Designing a minibinder against a cyanobacterial cyclic nucleotide-binding protein

A valine near the start of the target's first helix lies amid threonines, leucines and a glutamate, forming a patch of mixed character. The target is a cyclic nucleotide-binding domain-containing protein from Cyanobacteriota, and the binder is a 69-residue helical minibinder. All structures here are computed, as is every verdict on whether a substitution strengthens, weakens or maintains binding; nothing is measured.

Target: MLTTVERLLFVRRVPIFKELRDDFIVRLASVMDELEFPTNYTIFQAGDEGRSLYIVVSGKVKVHIGNQQLAVFPKGESFGEMSVFDAQPRSASATTLEACECLELTQEQLYEAIDETPEIAVNIIGILSRRIRELNEKINAIAAKN

Starting binder: MKREELEELIRELEKAKNMEEIYKVFKKFFKEQGYSDEEIDEIFKILSNVYGDKESFIGGLREIHEKDR

In silico complex, binder last:
């Protein structure tokens, strides 16, 4: 578990918050919940209601549909943001691959940060765009093997 | 960093007379915790940008400390 001072360093270095002013960084570090999960723990399942995204502080989280792994998120990466933006149930399940610590960012906290610093939304769009390309490459690689 | 360690930092910071002494106490404390100079300066920059004088800096750390419960 991080103290709030240690959380400041981590949050300042999260790519989506790069442009966020220091006073909002202190506020986010002070209010975000830190969660601990054991290995092989399902944080949320496809179809669940969800209004938070998560940022990996330590460990690795896979995102998957059934047995099909879609992505793996190491330290510093986020997952679960799609349901926050499109208000749909979780599109996939998130399960830890090892013991993990995550920061939870609620929809309200994320929208407040975007209102202060719209570049956060652009950064998230960039991340999601890259993930779509990576999924397309993975799909093509699977098709080529068959 | 443990809660007790943060309380010790706050007690030492209260003895400082100005922001220059605040920085010296802060840096010494976190170097002893194993942080690099770069990490320490980054944390201090964030906090001092928000809490620009001794009283506000210590007050801000107290608020942060109370939320780490």
């Amino acid at each position: 578990m991080l103290t709030t001072v240690e959380r400041l360093l981590f949050v300042r270095r999260v790519p989506i918050f790069k442009e966020l002013r220091d006073d909002f960084i202190v506020r986010l570090a002070s209010v975000m919940d830190e969660l601990e999960f054991p290995t092989n723990y399902t944080i949320f399942q496809a179809g669940d209601e969800g209004r938070s995204l998560y940022i990996v502080v330590s460990g690795k989280v896979k995102v998957h549909i059934g047995n099909q792994q879609l992505a793996v998120f190491p330290k510093g990466e986020s997952f679960g943001e799609m349901s926050v933006f499109d208000a749909q149930p979780r599109s996939a399940s998130a399960t830890t691959l090892e013991a993990c610590e995550c920061l939870e960012l609620t929809q309200e906290q994320l929208y407040e940060a975007i209102d202060e610093t719209p570049e956060i939304a652009v950064n998230i769009i960039g991340i999601l765009s890259r993930r779509i390309r990576e999924l397309n490459e993975k799909i093509n690689a699977i098709a080529a093997k068959n | 960093m443990k809660r007790e360690e943060l309380e010790e930092l706050i007690r030492e910071l209260e003895k400082a007379k100005n922001m220059e002494e605040i920085y010296k106490v802060f840096k010494k404390f976190f170097k002893e915790q194993g942080y690099s100079d770069e990490e320490i300066d980054e944390i201090f920059k964030i906090l001092s940008n928000v809490y620009g004088d001794k009283e506000s800096f210590i007050g801000g750390l107290r608020e942060i400390h109370e939320k780490d419960r």

That valine is V5, and the site extends to the target's D22 and D23. Each design makes one substitution in the running best, initially the starting binder, and is compared with it.

1. Binder L6, in helix 1, only grazes the target's V5. What does L6M do? Result: Predicted binding is greatly improved. Methionine rests against the target's T3 and V5, while binder Y35 gains packing with target E6 and binder I46 with target L8. The longer, flexible nonpolar chain probably reaches this patch more easily. L6M is carried forward.

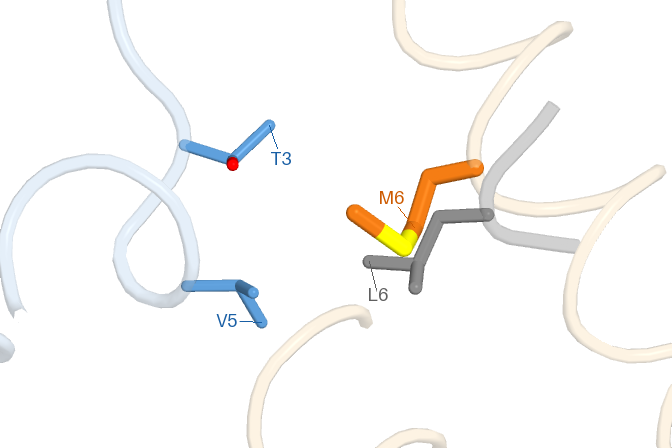
L6M beside target T3 and V5; close-ups show the old side chain in gray, the new one in orange and target residues in blue. Dashes in these pictures mark polar contacts in a single prediction; only those that persist from model to model count as bonds in the text.

2. Binder F30, in helix 2, lies against the target's V5. How does F30Y fare? Result: The modelled interaction gets weaker. Tyrosine still meets V5, but binder M6 loses that contact and binder Y35 loses its hydrogen bond to target E6. The added hydroxyl may disturb closely fitted neighbors. F30 stays.

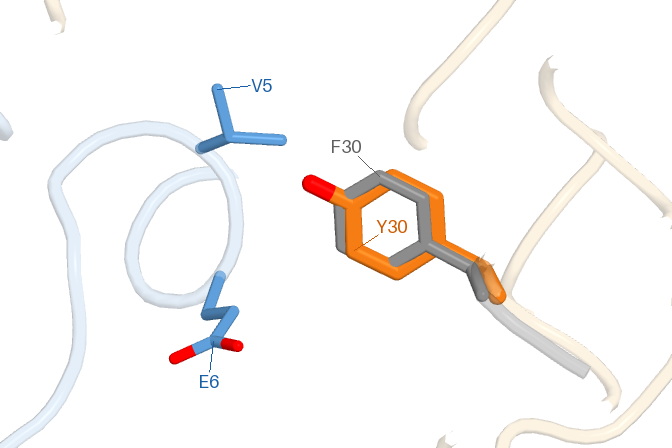
F30Y with target V5 and E6.

3. Binder I43, in helix 3, touches the target's L9. What follows from I43T? Result: This design is predicted to bind much worse. Threonine contacts target V5 and L8 in place of L9, while binder I46 loses target L8 and binder N49 loses packing with target D22. A smaller, partly polar side chain probably covers this greasy surface poorly. The substitution is dropped.

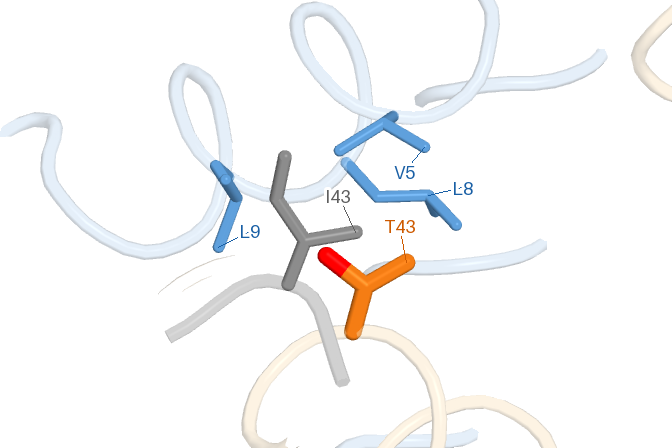
I43T with target V5, L8 and L9.

4. Binder H65, in helix 4, makes no consistent contact with the target. Does H65R matter? Result: Predicted binding is sharply reduced. Arginine finds no lasting partner either. Elsewhere, binder M1 loses packing with target T3 and E6, and binder M6 with target V5, while other contacts form. The effect seems indirect, and the contacts do not explain its size. H65 stays.

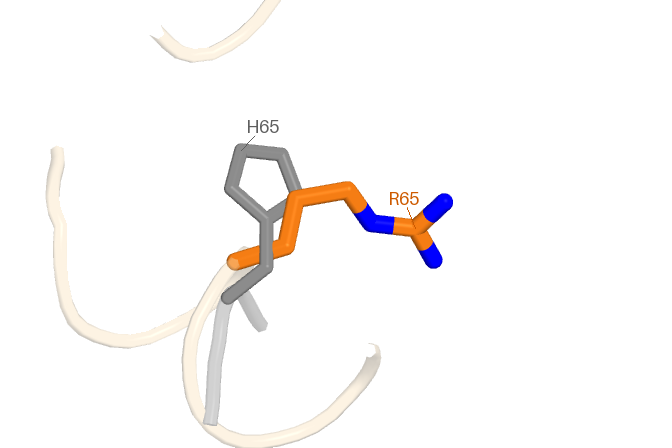
H65R, with no target residue near enough to draw.

5. Binder I43 sits against the target's L9 in the running best. What does I43M do? Result: The modelled interaction gets stronger. Methionine touches both V5 and L9 of the target. Binder Y35 gains target L9 and binder L47 gains target V5, although the salt bridge from binder E42 to target R13 disappears. A longer nonpolar chain plausibly spans the patch better. The running best now carries L6M + I43M.

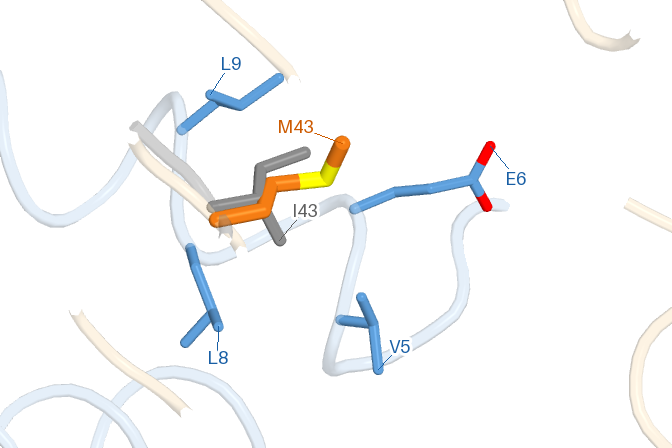
I43M with target V5, E6, L8 and L9.

6. Binder M1, at the chain's tip, touches target T3 and E6 and shares a backbone hydrogen bond with the target's own M1. What happens with M1S? Result: Predicted binding is essentially unchanged. Serine holds no regular contact, but binder K2 now hydrogen-bonds to the backbone of target M1 and forms a salt bridge with target E6, perhaps making up the loss. The running best is retained.

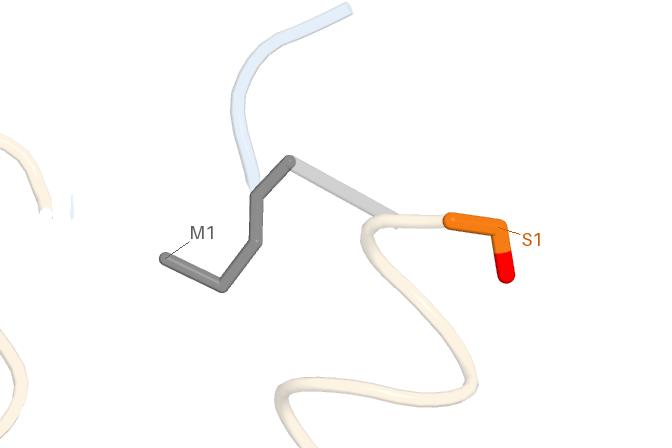
M1S, with the old binder laid onto the new pose and no target residue near enough to draw.

7. Binder E42, in helix 3, rests against the target's L9. How does E42W fare? Result: The design is predicted to bind far worse. No reliable arrangement of the complex emerges, so new contacts cannot be described. The bulky ring may not fit beside the target's first helix, or losing the negative charge near its arginines may matter. E42 stays.

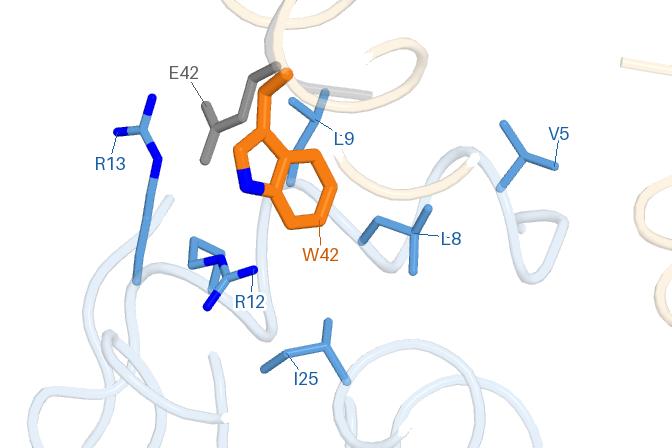
E42W laid onto the earlier design's pose, with target V5, L8, L9, R12, R13 and I25.

8. Binder I64, in helix 4, contacts the target's T4. What is the effect of I64V? Result: The modelled interaction holds about level. Valine keeps the contact with T4, suggesting that isoleucine's extra carbon adds little here. The running best keeps I64.

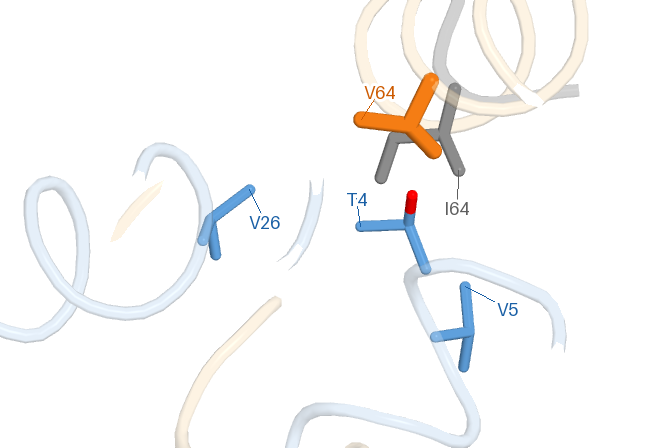
I64V with target T4, V5 and V26.

9. Binder I46, in helix 3, lies against the target's L8 and D22. What does I46L do? Result: Predicted binding is greatly reduced. Leucine keeps both partners and adds target R12 and I25, but binder L47 loses target V5, binder N49 loses packing with target D22, and the backbone bond between the two M1 residues goes. Moving the side chain's branch outward may alter how helix 3 sits. I46 stays.

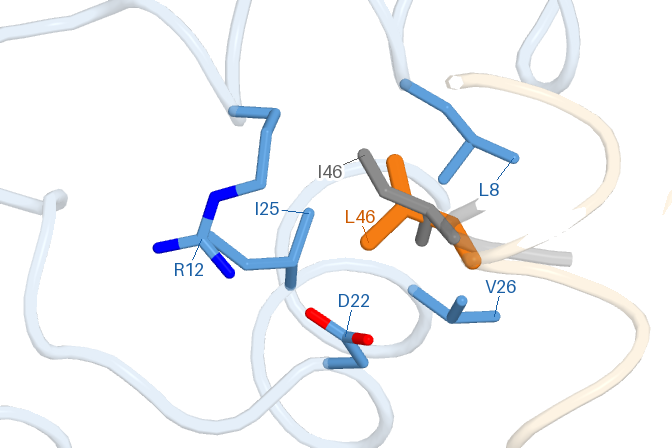
I46L with target L8, R12, D22, I25 and V26.

10. With binder I46 still meeting target L8 and D22, how does I46Q compare? Result: The modelled interaction gets much weaker. Glutamine touches target L8, R12 and D22 without gaining a hydrogen bond, and the M1 backbone bond between the chains is lost. A polar amide is probably a poor partner for L8, though the leucine result suggests that shape counts too. The substitution is dropped.

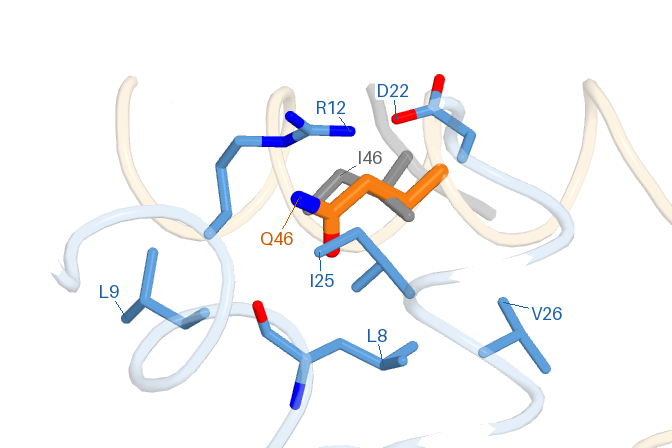
I46Q with target L8, L9, R12, D22, I25 and V26.

11. Binder M6, in helix 1, only lightly brushes target T3 and V5 in the running best. What follows from M6E? Result: Predicted binding falls steeply. Glutamate skims target T3, T4 and V5, binder D68 loses target T3, and the M1 backbone bond between the chains breaks. A negative charge probably sits badly beside nonpolar V5 and near the target's acidic E6. M6 stays.

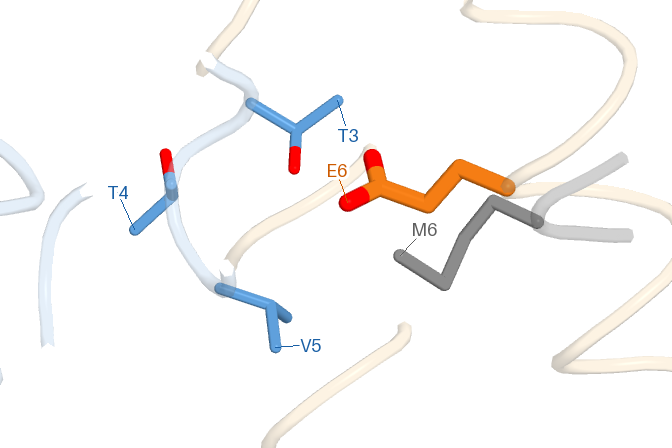
M6E with target T3, T4 and V5.

12. Binder I46 has target L8 and D22 as its partners. What happens with I46M? Result: This design is predicted to bind much worse. Like leucine, methionine adds target R12 and I25, while binder L47 loses target V5 and binder N49 loses packing with target D22. All the replacements tried here lack isoleucine's branch next to the backbone, so that compact shape may matter more than reach. I46 is retained.

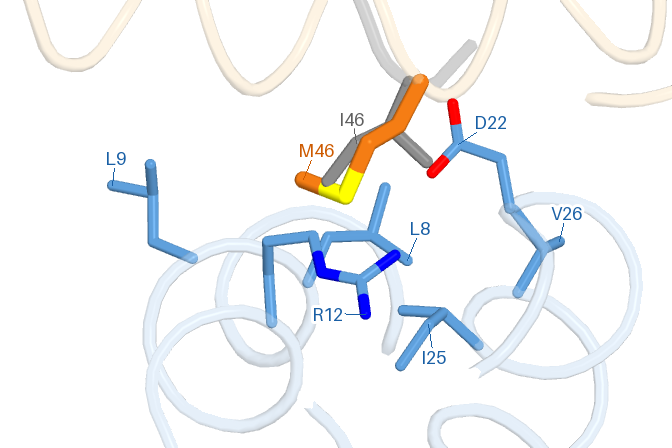
I46M with target L8, L9, R12, D22, I25 and V26.

13. Binder M1 touches target T3 and E6 and bonds through its backbone to target M1. What does M1N do? Result: Predicted binding stays about the same. Asparagine has no persistent partner, and binder K2 again takes up the backbone of target M1 and a salt bridge with target E6. This end of the binder seems able to attach in either way. The running best stands.

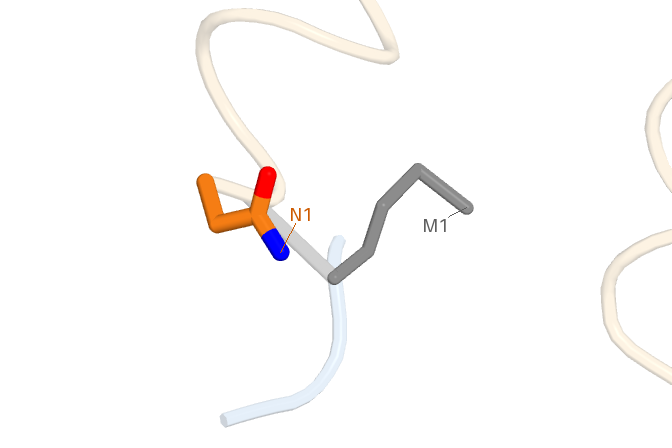
M1N, with the old binder laid onto the new pose and no target residue near enough to draw.

14. Binder M43, in helix 3, spans the target's V5 and L9. How does M43K fare? Result: The modelled interaction gets far weaker. Lysine trades that packing for hydrogen bonds to the backbone of target V5 and E6, and binder Y35 loses both its hydrogen bond and its packing with E6. Lysine has the length, but its new bonds probably cannot repay placing a charge on a nonpolar patch. M43 stays.

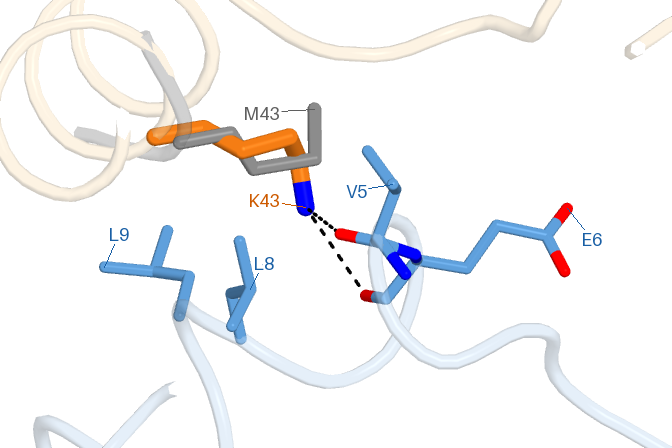
M43K with target V5, E6, L8 and L9.

15. Binder G52, in the loop after helix 3, has no lasting contact with the target. Does G52P matter? Result: Predicted binding is about unchanged. Proline also stays clear of the target, and the loop apparently tolerates its rigidity. The substitution is not carried forward.

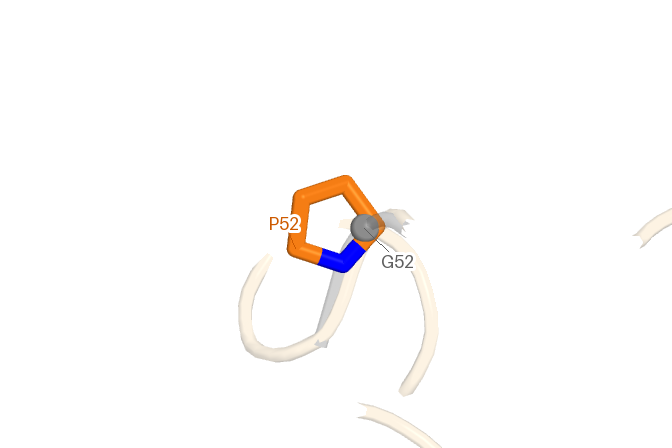
G52P, with no target residue near enough to draw.

16. Binder D68, in helix 4, touches target T3 and hydrogen-bonds to both the side chain and the backbone of target T4. What does D68H do? Result: Predicted binding is strongly reduced. Histidine touches target T3, T4 and R7 and bonds to the backbone of target L2, but the hydrogen bonds to T4 are gone. Aspartate probably suits this spot because its carboxylate can accept hydrogen bonds at the positively polarized start of the target's helix. D68 stays.

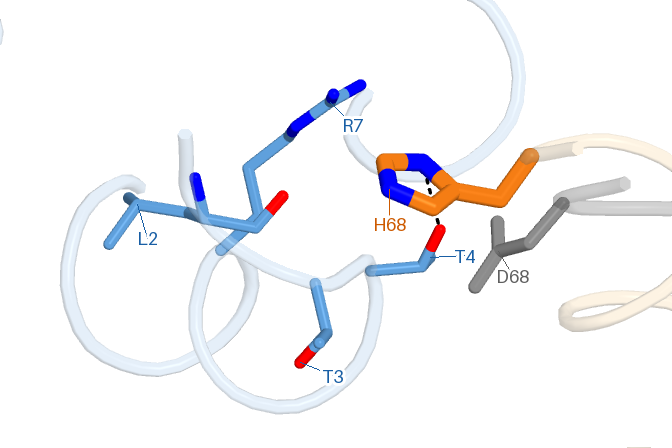
D68H with target L2, T3, T4 and R7.

The best design overall is design 5, carrying L6M + I43M. It is predicted to bind far better than the starting binder, and its interface is modelled with confidence.

Final binder: MKREEMEELIRELEKAKNMEEIYKVFKKFFKEQGYSDEEIDEMFKILSNVYGDKESFIGGLREIHEKDR

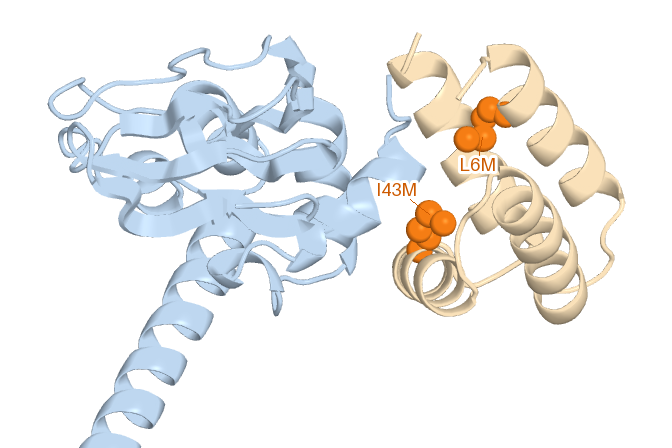
The final complex, with the target in pale blue, the binder in pale orange and the side chains that differ from the start as orange spheres.

The predictions favor a nonpolar cover over the target's V5, L8 and L9, supplied by binder F26, F30, M43, I46 and L47, with M6 at its edge. Among the residues tried, methionine does best at binder positions 6 and 43, phenylalanine at 30 and isoleucine at 46. Hydrogen bonds frame this cover: binder D68 to target T4, binder Y35 to target E6 and binder N49 to target D22, though only the first of these positions is varied. Binder positions 1, 52 and 64 tolerate the substitutions tried.

The predictions argue against charge at binder positions 6 and 43, a small polar residue at 43, an added hydroxyl at 30, tryptophan at 42, arginine at 65 and histidine at 68. They also disfavor trading binder I46 for side chains that touch more of the target. What this target appears to want is well-fitted nonpolar side chains at the center and polar partners at the rim.